The target was the phosphocarrier protein NPr from Pontiella.

Target sequence: MYLREKEGTLDTHSQIVRINSRFGLHMRPAAEISKVASNFDAIVVFYKGVRIAHAHSVVEMLMLGAFHGDELKMTSVGSDAKEALKAIADLLADYSDDQSPQDIDSEAA

Starting antibody Fv, numbered sequentially along each chain: VH: EVQLVESGGGLVQPGGSLRLSCAASGFTISSYMMHWVRQAPGKGLEWVASIRTDLGVIYYADSVKGRFTISADTSKNTAYLQMNSLRAEDTAVYYCARLGGSPSSGERKYYWGQGTLVTVSS VL: DIQMTQSPSSLSASVGDRVTITCRASQSVLDYVAWYQQKPGKAPKLLIYSASKLQSGVPSRFSGSRSGTDFTLTISSLQPEDFATYYCQQDYSPPLTFGQGTKVEIK

All structures and effects on binding were computed rather than measured.

## Variant 1: VL residue 94

VL P94Q gave stronger predicted binding than the starting design, which could not be placed reliably on the target. In CDR-L3, Gln94 hydrogen-bonded to target Asn39 and made a backbone-to-backbone bond with target Lys35. Proline has neither a polar side chain nor a backbone NH, which may explain the gain. This variant became the incumbent.

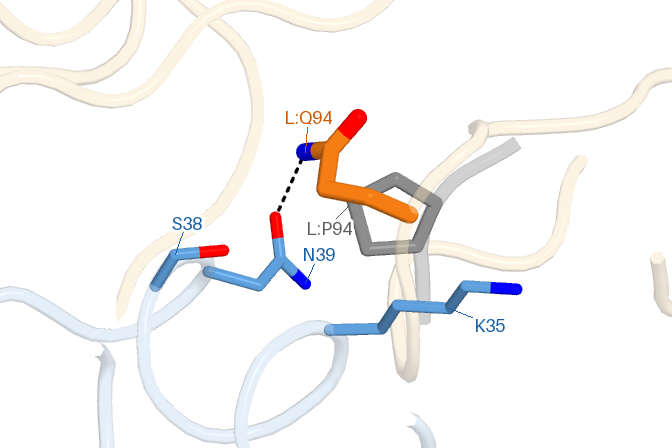
VL P94Q near target Lys35, Ser38 and Asn39, with the old side chain gray, the new one orange and target residues blue. These views use one predicted model apiece and draw its polar contacts as dashes; the text goes by what most predictions agree on, which may be fewer bonds.

## Variant 2: VH residue 108

With VH R108I, predicted affinity fell sharply and no dependable binding mode remained. Arg108 in CDR-H3 had made no persistent target contact, so the contacts did not explain the loss. The mutation was discarded.

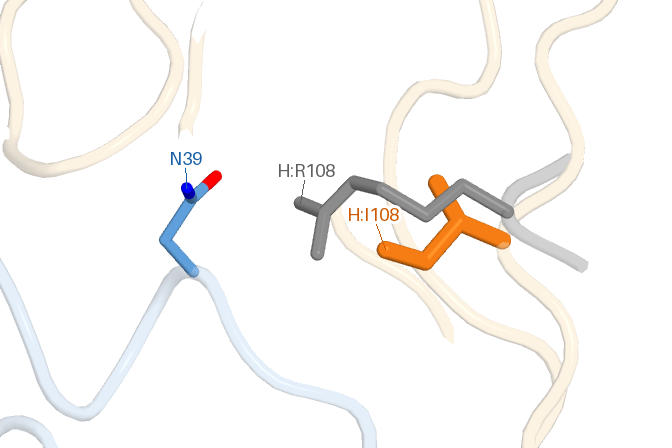
VH R108I, overlaid on the earlier pose, near target Asn39.

## Variant 3: VL residues 32 and 94

VL Y32I+Q94W was expected to be a much weaker binder, and its placement was uncertain. Tyr32 in CDR-L1 had rested against target Phe40, while Gln94 had bonded to target Lys35 and Asn39. Losing the aromatic pairing or replacing an amide with a bulky indole could each have been responsible. The incumbent stood.

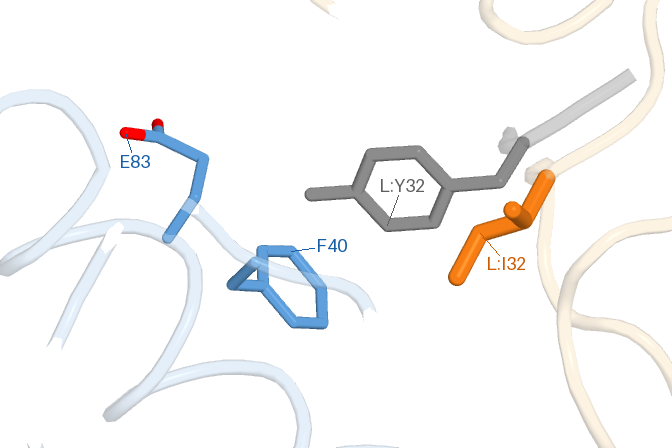
VL Y32I, overlaid on the earlier pose, near target Phe40 and Glu83.

## Variant 4: VH residue 32 and VL residue 92

Predicted affinity rose greatly with VH Y32S + VL Y92F. In CDR-H1, Ser32 only grazed target Asp41, against which the tyrosine had packed. VL Phe92 kept its predecessor's contact with target Val36 and added a backbone hydrogen bond to target Asn39.

Elsewhere, VH Arg98 formed a salt bridge with target Asp41, VH Arg52 bonded to the backbone of target Ala42, and the VH Ser102 backbone bonded to target Ser79. Serine may have opened access to Asp41, and phenylalanine may have better suited a nonpolar patch, but neither was tested alone. Both were carried forward.

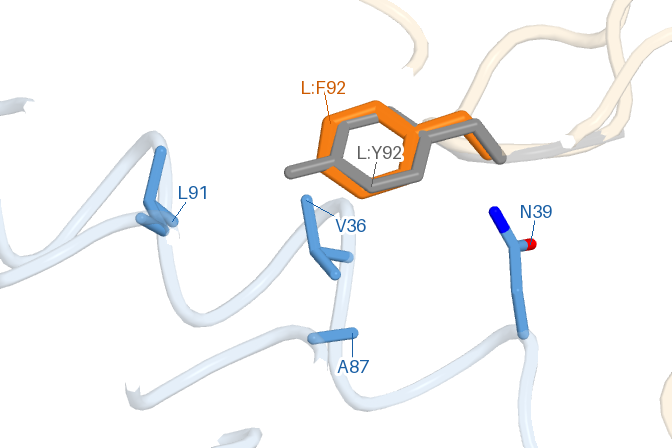
VL Y92F near target Val36, Asn39, Ala87 and Leu91.

## Variant 5: VH residue 32 and VL residue 96

VH S32G + VL L96I ranked worse in predicted binding and was set aside. Gly32 still brushed target Asp41, but Ile96 in CDR-L3 lost the leucine's faint contact with target Asn39. The binder shifted, and VH Ser102 lost its bond to target Ser79. Even marginal contacts may have helped to position the loops.

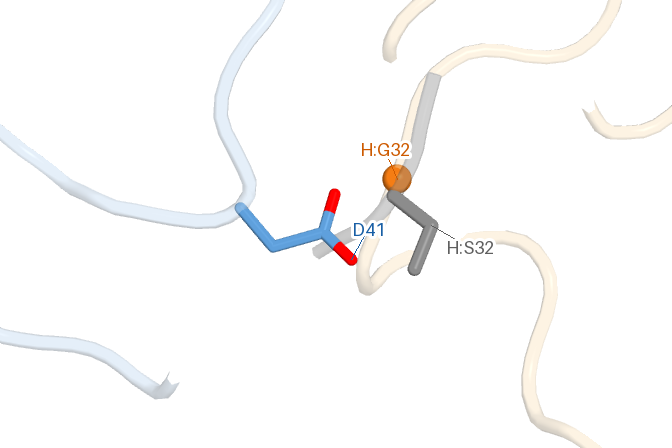
VH S32G near target Asp41.

## Variant 6: VH residues 102 and 111

For VH S102F+Y111P, predicted binding was far weaker, with no trustworthy model of the complex. Ser102 had hydrogen-bonded to target Ser79 and Asp80, whereas Tyr111 had no lasting target contact. Phenylalanine removed a hydroxyl beside an acidic residue, and proline might have distorted CDR-H3. Neither was kept.

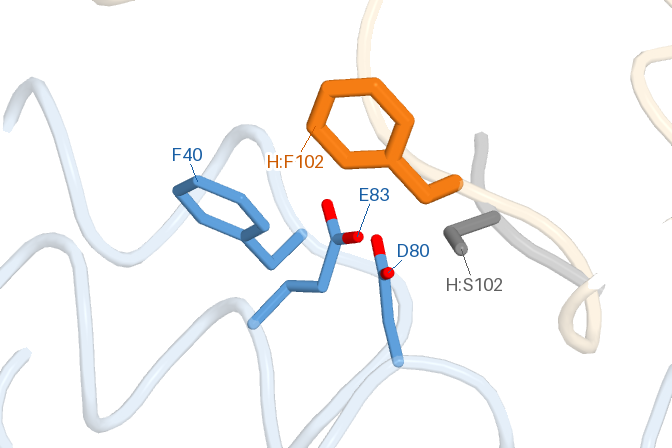
VH S102F, overlaid on the earlier pose, near target Phe40, Asp80 and Glu83.

## Variant 7: VH residue 57 and VL residue 94

VH V57S + VL Q94L lowered predicted affinity steeply and left the pose unresolved. Val57 in CDR-H2 had only skimmed target Ser38 and His56. Gln94 had bonded to target Lys35 and Asn39, and leucine could not reproduce its side-chain hydrogen bonding. As in variant 3, this suggested a preference for the amide, although a second mutation again clouded the reading. The incumbent remained.

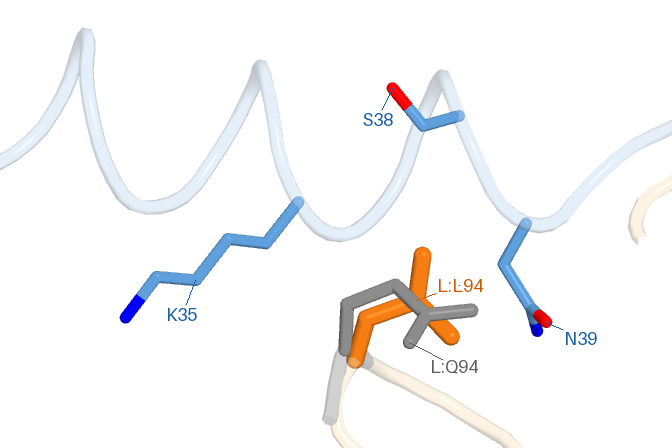
VL Q94L near target Lys35, Ser38 and Asn39.

## Variant 8: VH residues 33 and 102

VH M33Q+S102Y was expected to be a weaker binder. Met33 in CDR-H1 had lain against target Ser38, while Gln33 made only glancing contact with it and Asp41. Tyr102 kept a backbone bond to target Asp80 and leaned on Glu83, but lacked the serine's other hydrogen bonds. The pose moved, bringing VH Tyr59 against target Lys35. The new packing apparently did not repay the losses, and the pair was dropped.

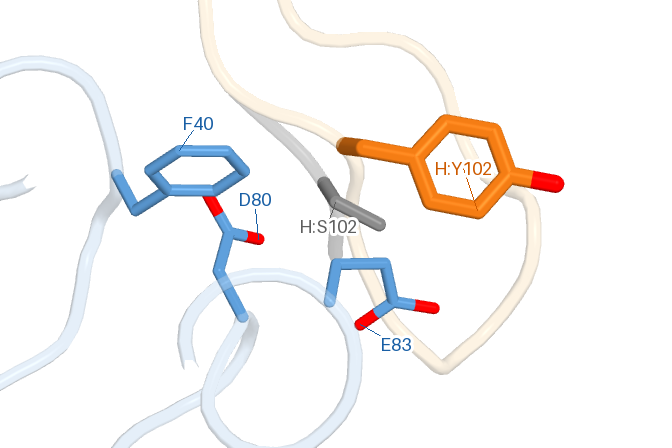
VH S102Y near target Phe40, Asp80 and Glu83.

## Variant 9: VL residues 30 and 91

Predicted affinity was higher with VL L30S+D91N. Leu30 in CDR-L1 had scarcely reached target Ala87 and Asp90, whereas Ser30 sat against Asp90 and hydrogen-bonded to it and Lys86. Asn91 turned a slight contact with target Asn39 into a backbone hydrogen bond.

VL Ser28 also gained a bond to target Asp94, VL Asp31 formed a salt bridge with target Lys86, and VH Tyr59 met target Lys35, although VH Ser102 lost its bond to target Ser79. A small hydroxyl side chain plausibly suited this charged helix face better than leucine. The pair entered the incumbent together, their separate contributions unknown.

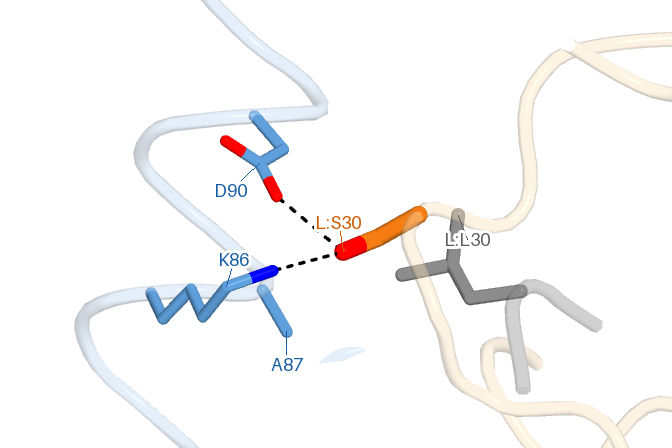
VL L30S near target Lys86, Ala87 and Asp90.

## Variant 10: VH residue 101 and VL residue 31

With VH G101Y + VL D31E, predicted affinity fell. Gly101 in CDR-H3 had been at the edge of target Asp80, Tyr101 packed against target Phe40, and Glu31 preserved the salt bridge to target Lys86. These contacts offered no clear explanation, though the loop may have needed glycine's flexibility. The incumbent was unchanged.

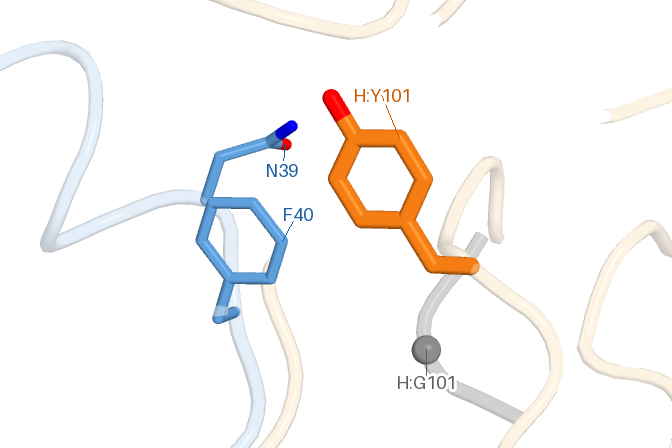
VH G101Y near target Asn39 and Phe40, with the old binder overlaid on the new pose.

## Variant 11: VH residues 31 and 52

VH S31G+R52I ranked far worse in predicted binding and yielded no credible pose. Ser31 had only brushed target Asp41, but Arg52 in CDR-H2 had hydrogen-bonded to the backbone of target Ser38, Phe40 and Ala42. Arginine can donate to several carbonyls where a helix ends, and an isoleucine side chain to none, making R52I the likelier cause. Both were rejected.

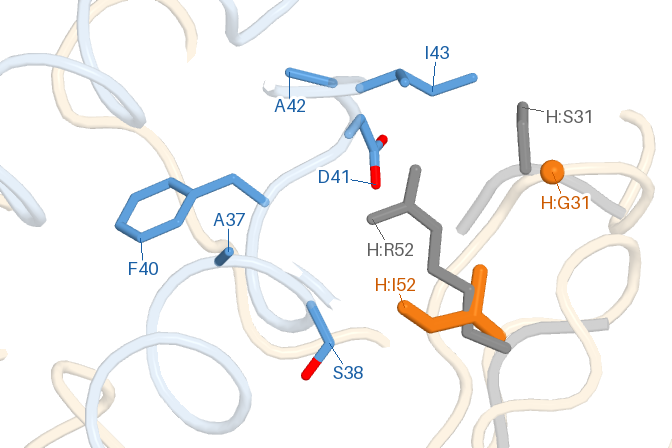
VH R52I and S31G, overlaid on the earlier pose, near target Ala37, Ser38, Phe40, Asp41, Ala42 and Ile43.

## Variant 12: VH residue 58

Predicted binding was weaker for VH I58G, which was not retained. Neither side chain choice gave a steady target contact, yet the binder shifted. VH Met33 gained contacts with target Asn39 and Asp41, and VH Arg52 with the target Ala37 backbone. However, VH Leu55, VH Tyr59 and VL Phe92 lost their packing against target Ser38, Lys35 and Leu91, respectively. Ile58 perhaps supported the shape of CDR-H2.

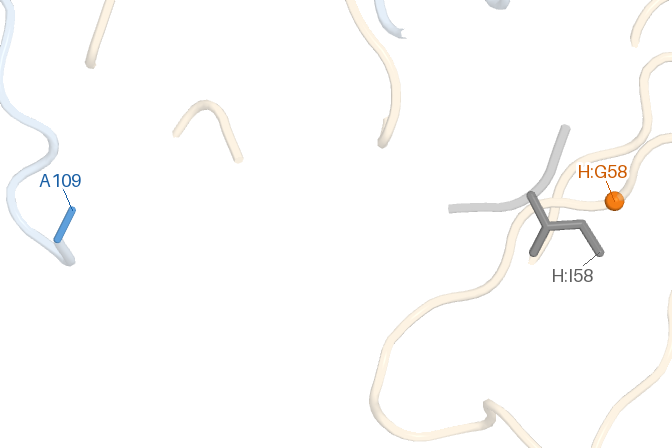
VH I58G, shown with target Ala109.

## Variant 13: VL residue 92

VL F92L left predicted affinity essentially unchanged. Phe92 had covered target Val36, Ala87 and Leu91, while Leu92 packed only against Val36 and made a backbone bond to target Asn39. The contact of VH Tyr59 with target Lys35 disappeared, as did the bonds from VL Ser28 and Ser30 to target Asp94 and Lys86. These may have been individually dispensable. The incumbent kept phenylalanine.

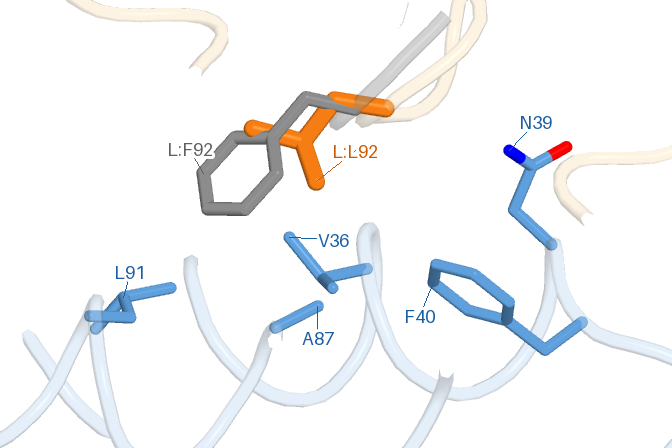
VL F92L near target Val36, Asn39, Phe40, Ala87 and Leu91.

## Variant 14: VH residue 55 and VL residue 30

VH L55F + VL S30L gave lower predicted affinity. In CDR-H2, Phe55 lay against target Ser38 and His56, as leucine had. Restoring Leu30 traded hydrogen bonds with target Lys86 and Asp90 for packing against Ala87. The links from VL Ser28 to target Asp94, VL Asp31 to target Lys86 and VH Arg52 to target Ala42 also vanished. This fitted a preference for serine at position 30 without isolating it, and the incumbent stayed.

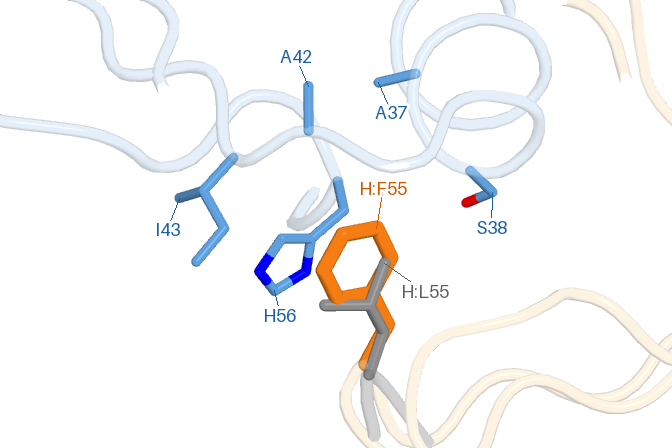
VH L55F near target Ala37, Ser38, Ala42, Ile43 and His56.

## Variant 15: VL residue 92

Predicted binding was about the same with VL F92M. Methionine retained the contacts with target Val36 and Ala87 but not Leu91, suggesting that the patch accepted nonpolar side chains of varied shape. It did not displace the incumbent.

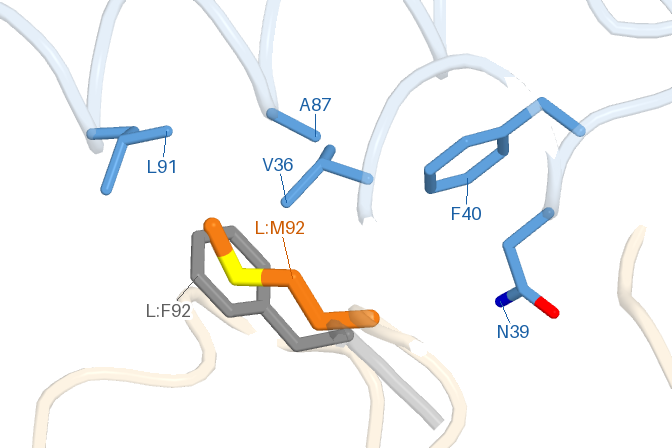
VL F92M near target Val36, Asn39, Phe40, Ala87 and Leu91.

## The resulting design

Variant 9 was the best overall, carrying VH Y32S and VL L30S+D91N+Y92F+P94Q. Its predicted binding was far stronger than that of the starting design, and its interface was modelled with moderate confidence.

Final sequence: VH: EVQLVESGGGLVQPGGSLRLSCAASGFTISSSMMHWVRQAPGKGLEWVASIRTDLGVIYYADSVKGRFTISADTSKNTAYLQMNSLRAEDTAVYYCARLGGSPSSGERKYYWGQGTLVTVSS VL: DIQMTQSPSSLSASVGDRVTITCRASQSVSDYVAWYQQKPGKAPKLLIYSASKLQSGVPSRFSGSRSGTDFTLTISSLQPEDFATYYCQQNFSQPLTFGQGTKVEIK

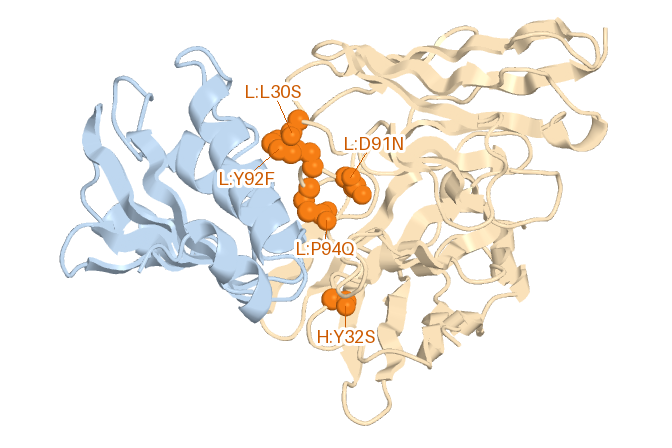
The final complex, with the target pale blue, the binder pale orange and side chains that differ from the start as orange spheres.

## What the predictions favored

Around the target helix ending at Asn39, the predictions favored hydrogen-bonding partners: VL Gln94 for Lys35 and Asn39, the VL Asn91 backbone for Asn39, and VH Arg52 for the backbone of Ser38, Phe40 and Ala42. Target Asp41 paired with VH Arg98 and, in the final model, hydrogen-bonded to the small VH Ser32.

The charged target face of Lys86, Asp90 and Asp94 suited short polar side chains at VL Ser28, Ser30 and Asp31. Framework VL Arg66 remained near the like-charged Lys86, an untested possible liability.

Packing came from VL Tyr32 against target Phe40 and Ala87, and from VH Met33, Leu55 and Tyr59 around target Lys35, Ser38 and His56. Beside target Val36, VL position 92 took phenylalanine, leucine or methionine about equally well.

The predictions disfavored variants that put hydrophobic residues at VH 52, VL 30 or VL 94, or aromatic ones at VH 101 or 102, although all these came from paired mutations. Single mutations also argued against VH R108I and I58G, showing that residues without steady target contacts could still matter to predicted binding.